Designing a minibinder against a DUF2218 protein

The chemical problem at this site was to cover a surface that was only partly greasy. The target, a DUF2218 domain-containing protein from Actinomycetaceae, presented strands in which valine lay among threonines and serines, bordered by loops carrying an isoleucine and several acidic residues. Burying such a surface excludes water, which suits the hydrocarbon but leaves polar groups needing new partners. Every structure here was computed, and every reported effect came from a model's assessment of the interface rather than from measurement.

Target sequence: MESVATVTTSRAARYGKQLAAHMGRRISASWDGESGSLEFSDSCAVGLHASDEALTMSLKCPSDEIGHFESVIGRHLARFGAREALTVCWIRDDGSEGTTQGPFTPESKPAG

Starting binder, 70 residues: GVEELAEELRRVFRAAGVMRQYRVILKALKRKKFAELAYAEYERARNAPGATPRRIAFAILVDYFEYTSQ

Backbone model:
Amino acid sequence: MESVATVTTSRAARYGKQLAAHMGRRISASWDGESGSLEFSDSCAVGLHASDEALTMSLKCPSDEIGHFESVIGRHLARFGAREALTVCWIRDDGSEGTTQGPFTPESKPAG
Amino acid sequence: GVEELAEELRRVFRAAGVMRQYRVILKALKRKKFAELAYAEYERARNAPGATPRRIAFAILVDYFEYTSQ
């Protein structure tokens, strides 16, 4: 299953780098200044790309795990972007309802 | 035209619950190359079996990802 989130921000490259650096402590992660990837398992990975207008994330994952990884990725990104009230909305290839993370208040811990 | 496509996509994104992303797509439609890709993808996706607003929005957002990545 594929799920995509397009997060409107002018700080897309900063968030992409931050997400890859944070996750890269535990999983295989890459960031080249504009694009990157996070590999959670052999069957679950997210591609990242920063444009001037948005950070776009494309998650490919088994359908029974995709909601979990939407939440992991989205909570971290929404926390990094709490000062601009980032909201991460996921849309799935099969039209089923994707998850939403954020916005968070600055200095608060994300809801788990 | 582009204006008609933008209005159709606005209705689709609203119905899909992703109006936050619509502004990004609207700006991208100012680029002729993306407008052509989006038009073709919109027609394909709306005519596909089992088409829904979410499936159409997904297709357009993937086009945006691919377009900006290359």

The starting binder engaged the target mainly through its second and fourth helices. In each round, substitutions were made in the parent sequence, meaning the best design so far, and the variant was compared with it.

Round 1. Given V24R, F58I and Y64H together, the model expected greatly diminished binding. In the parent, the binder's V24 had rested on target T8 and A54, F58 had covered target E2, V4 and I91 through D93, and Y64 had touched target T6 and hydrogen-bonded to S51. The variant could not be placed reliably. A long cation in place of a small valine, or the loss of either large ring, might have been responsible, but the effects could not be separated. The variant was dropped.

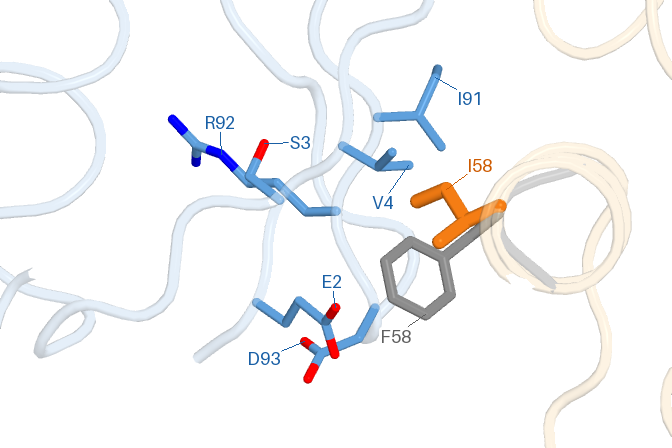
F58I near target V4, I91 and D93, with the variant laid onto the earlier design's pose; the old side chain is gray, the new one orange and the target's residues blue. Here and below, any dashes link polar atoms that lie close in one sampled model; some don't hold up in repeat predictions, and the text doesn't count them.

Round 2. The predicted affinity for R20Q was essentially unaltered. This residue of the binder's second helix hydrogen-bonded to target T8 through its backbone, which glutamine did equally well. Arginine's contact with target T87 disappeared, apparently at little cost. The parent sequence was retained.

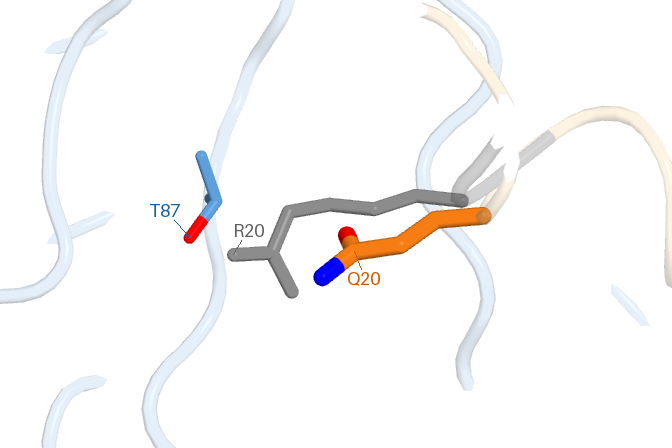
R20Q beside target T87.

Round 3. After T52S, the modelled complex held together about as before. Threonine and serine alike only grazed target G95 from a binder loop, so the missing methyl group had probably contributed little. The substitution was not kept.

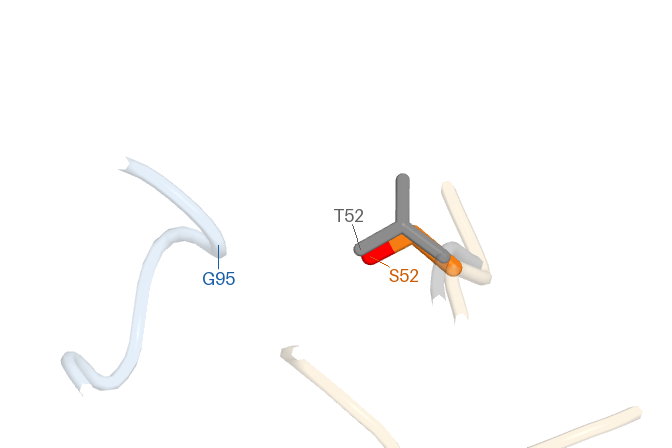
T52S beside target G95.

Round 4. With F58H, the binder was predicted to bind much as before. On the fourth helix, histidine kept phenylalanine's contacts with target V4, I91, R92 and D93, although it no longer reached E2. Elsewhere, binder L61 gained contact with target V4 and binder F65 with target L48, while binder Q21 lost its hydrogen bond to the backbone of target C89. A smaller, more polar ring seemed adequate on this mixed patch, but the parent kept F58.

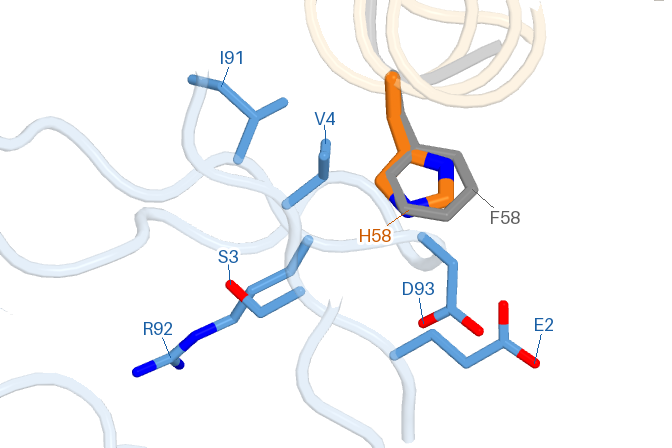
F58H among target E2, V4, I91, R92 and D93.

Round 5. Given R54E, the model expected far weaker binding. From the binder's fourth helix, arginine had hydrogen-bonded to the backbone of target G95 and lain against G95 and E97. With glutamate, no dependable arrangement of the complex emerged. Glutamate cannot donate that bond, and its negative charge was probably unwelcome beside a loop bearing target D93, D94 and E97. R54 stayed.

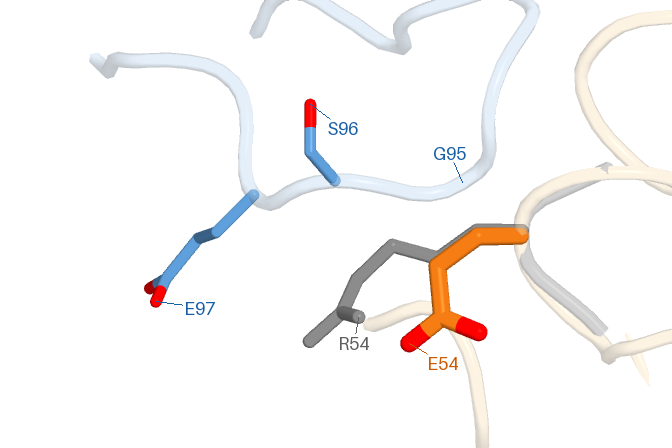
R54E beside target G95, S96 and E97.

Round 6. Predicted affinity for Q21S was severely compromised. Glutamine had extended from the binder's second helix, lying against target T6 and hydrogen-bonding to the backbone of target C89. The model found no convincing placement for the variant. Serine is polar too, but was probably too short to do both jobs, and it was rejected.

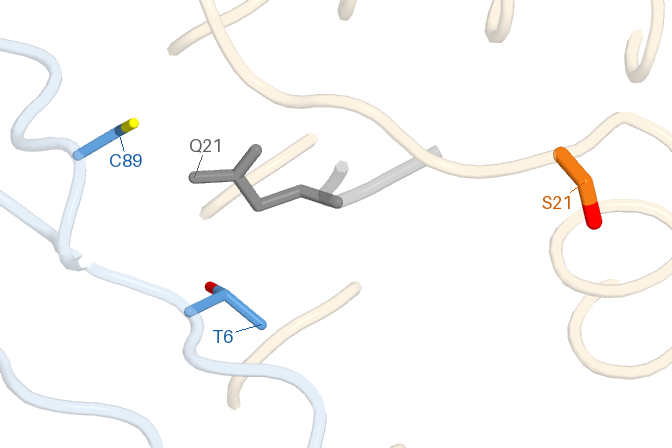
Q21S near target T6 and C89, with the variant laid onto the earlier design's pose.

Round 7. Owing to Y64F, the modelled complex weakened sharply. The ring on the binder's fourth helix still touched target T6, but removing its hydroxyl removed the hydrogen bond to target S51. Since the two side chains differ only in that group, the hydroxyl appeared valuable in this polar corner of the site. Tyrosine was retained.

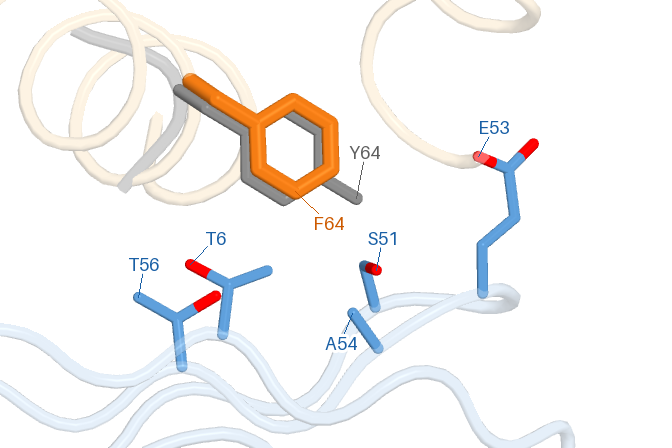
Y64F near target T6, S51 and T56.

Round 8. With F65N, the binder was expected to hold the target about as well as before. Phenylalanine had spread from the fourth helix over target G47, H49, T56 and S58. Asparagine touched only T56, but also hydrogen-bonded to it. Binder Y64 gained contact with target T56 and lost its bond to S51, and binder V24 left target A54. The large ring at 65 thus seemed dispensable, and the S51 bond could not be the whole explanation of round 7. The parent was unchanged.

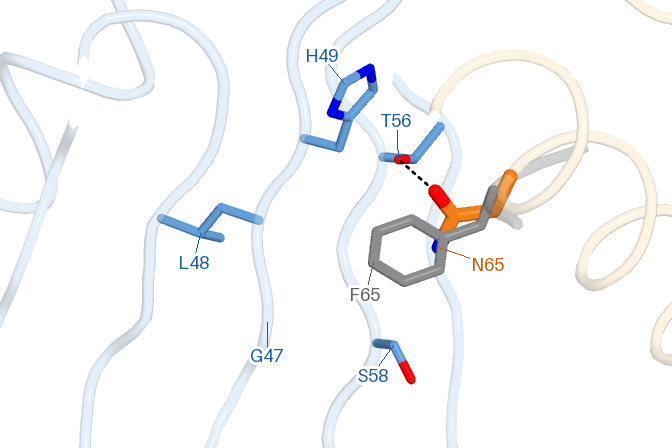
F65N near target G47, H49, T56 and S58.

Round 9. Given F65L, the model expected improved binding. Leucine kept the contacts with target H49 and T56 and gave up G47 and S58, while binder L61 came against target V4. Since asparagine had only matched phenylalanine, a moderately sized nonpolar side chain may have fitted these strands best, perhaps by letting the helix settle. This variant became the parent sequence.

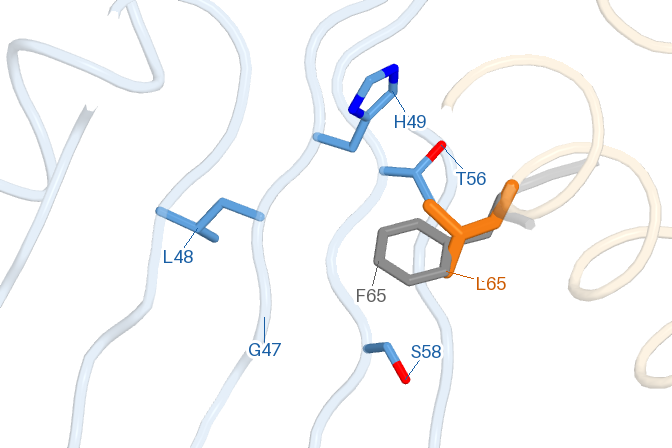
F65L near target G47, H49, T56 and S58.

Round 10. Predicted affinity for L61I fell steeply. Leucine, on the binder's fourth helix, had touched target V4 and T6, whereas isoleucine reached only V4. New contacts elsewhere, from binder Q21 to the backbone of target T6 and from binder A57 to target I91, did not compensate. Isoleucine branches next to the backbone and may have sat awkwardly here, although the contacts did not account for so large a drop. L61 stayed.

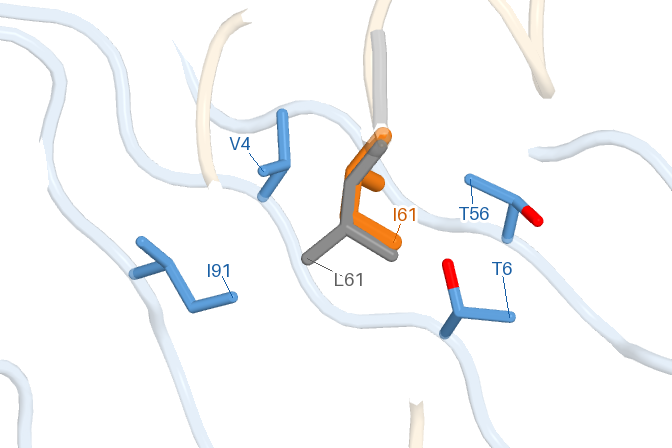
L61I among target V4, T6, T56 and I91.

Round 11. Owing to Q21N, the predicted complex became much weaker. Asparagine, one methylene shorter, touched target I91 and lost both the T6 contact and the bond to the C89 backbone. Binder V18 gained target C89 and binder L61 gained I91, while binder V24 lost target A54. As with serine, insufficient reach seemed the likely cause, and the variant was discarded.

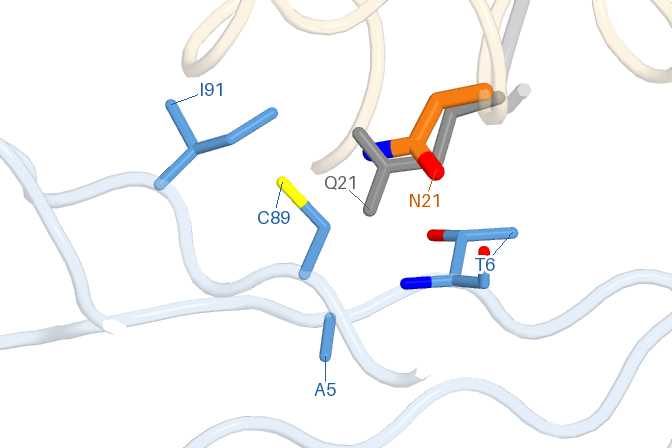
Q21N near target T6, C89 and I91.

Round 12. With V62K, the binder was predicted to bind more avidly. Valine, on the fourth helix, had made no persistent contact with the target. Lysine lay against target E2 and V4 and formed a salt bridge with E2. Its hydrocarbon stem and charged tip plausibly suited a spot where valine and glutamate sat side by side. K62 joined L65 in the parent sequence.

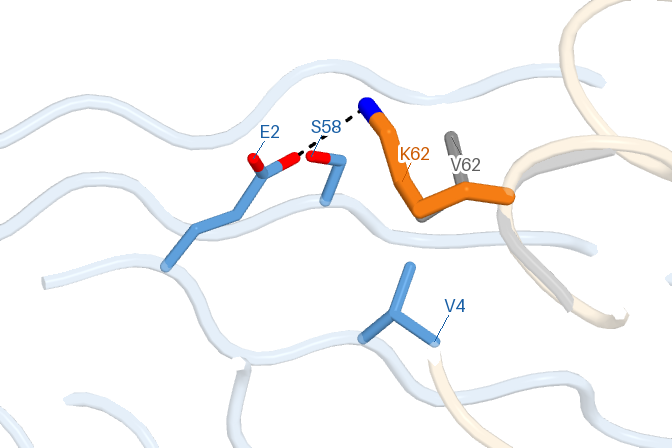
V62K near target E2, V4 and S58.

Round 13. Given V24D, R54P and F58H together, the model expected a large loss of binding. No reliable complex remained to compare with the parent, where V24 had met target T8 and A54, R54 had met I91, G95 and E97, and F58 had covered the patch around V4 and I91. Histidine alone had been tolerated in an earlier parent, so suspicion fell on aspartate, which is costly to bury, and proline, which disturbs helices and cannot donate the bond to G95. Neither was tested alone, and the variant was dropped.

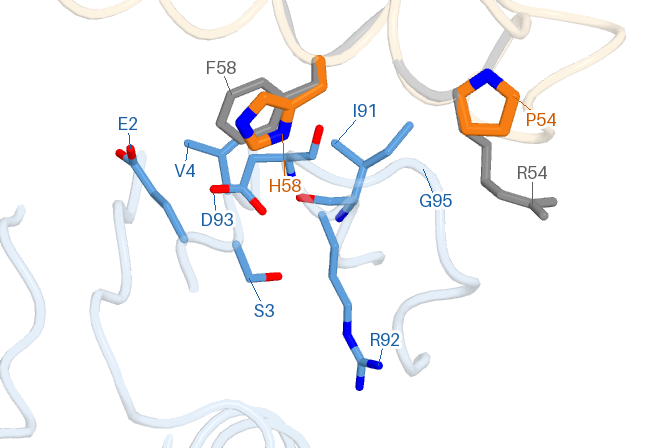
F58H and R54P near target V4, I91, D93 and G95, with the variant laid onto the earlier design's pose.

Round 14. Predicted affinity for Q21N, now in the parent carrying K62, was compromised, though less severely than in round 11. Asparagine hydrogen-bonded to the backbones of target T6 and C89, but again lay against I91 instead of T6. Binder V24 moved from target T8 and A54 to T6, and binder R54 left target I91, which binder A57 now touched, while binder V18 gained target C89. Hydrogen bonding alone was apparently insufficient, and glutamine's length may have kept the second helix properly seated. Q21 stayed.

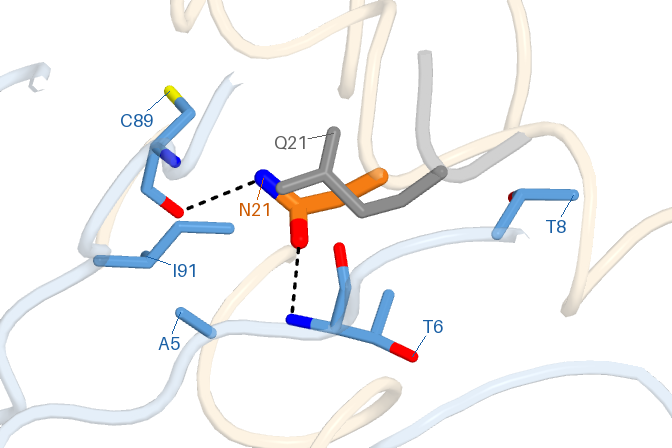
Q21N among target T6, T8, C89 and I91.

Round 15. Owing to A16R, R55K and L61F together, the modelled complex weakened greatly. On the binder's first helix, alanine had just brushed target I91, whereas arginine touched C89 and hydrogen-bonded to T100 and the G98 backbone. K55 still touched target D94 but lost arginine's bond to its backbone, and F61 traded target T6 for V4 and I91. Binder R54 gained a salt bridge with target E97, binder V18 shifted from target I91 to C89, and binder R20 and V24 lost target T87 and A54, respectively. The added polar contacts did not rescue the variant, and no single substitution could be blamed. It was rejected.

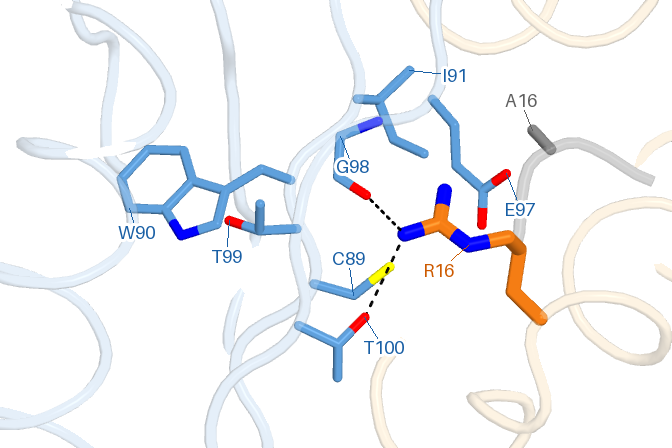
A16R near target C89, G98 and T100, with the old binder laid onto the new pose.

Round 16. With R20Q, A57I and L61N together, the binder was predicted to bind more tightly. Q20 kept the backbone bond to target T8 and lost T87, as in round 2. On the fourth helix, I57 pressed against target I91, which alanine had only skimmed, while N61 gave up leucine's firm contact with target T6 and lightly touched V4, T6 and I91. Binder V18 also gained target C89. Better burial of I91 was a plausible cause, but credit belonged to the set. Evidently, close contact between position 61 and T6 was not essential here. All three substitutions were carried forward.

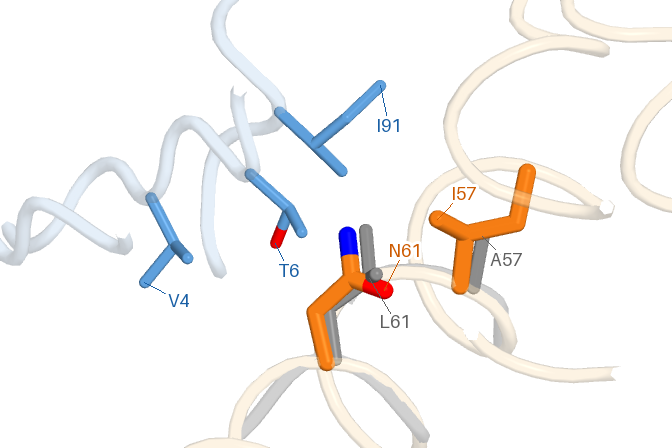
L61N and A57I near target V4, T6 and I91.

The round 16 variant was the best overall, carrying R20Q, A57I, L61N, V62K and F65L. It was predicted to bind far better than the starting design, and its interface was modelled with confidence.

Final binder: GVEELAEELRRVFRAAGVMQQYRVILKALKRKKFAELAYAEYERARNAPGATPRRIIFAINKDYLEYTSQ

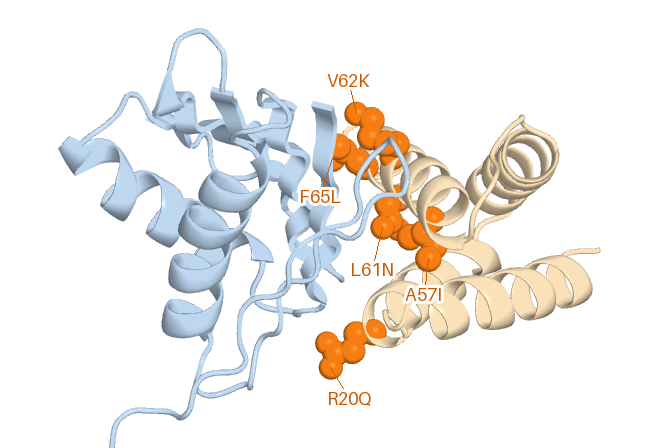
The whole final complex, with the target pale blue, the binder pale orange and the side chains that differ from the start as orange spheres.

Taken together, the predictions favored nonpolar cover for target V4 and I91, surrounded by polar groups of the right reach. On the binder, that meant a ring at 58, flanked in the best design by V18 and I57, and a moderate nonpolar side chain at 65 against target H49 and T56. Glutamine was preferred at 21, spanning target T6 and the C89 backbone, and tyrosine at 64, offering a hydroxyl to target S51. The acidic borders suited cations, with binder R54 and R55 by the target's D94 to E97 loop, K62 at target E2 and the untested K27 at target E53. The side chains at 20 and 52 seemed to matter little.

The predictions argued against shortening Q21, removing the Y64 hydroxyl, or placing an acid at 54 or isoleucine at 61. Charge at 24, proline at 54 and phenylalanine at 61 also looked risky, although each appeared only alongside other substitutions.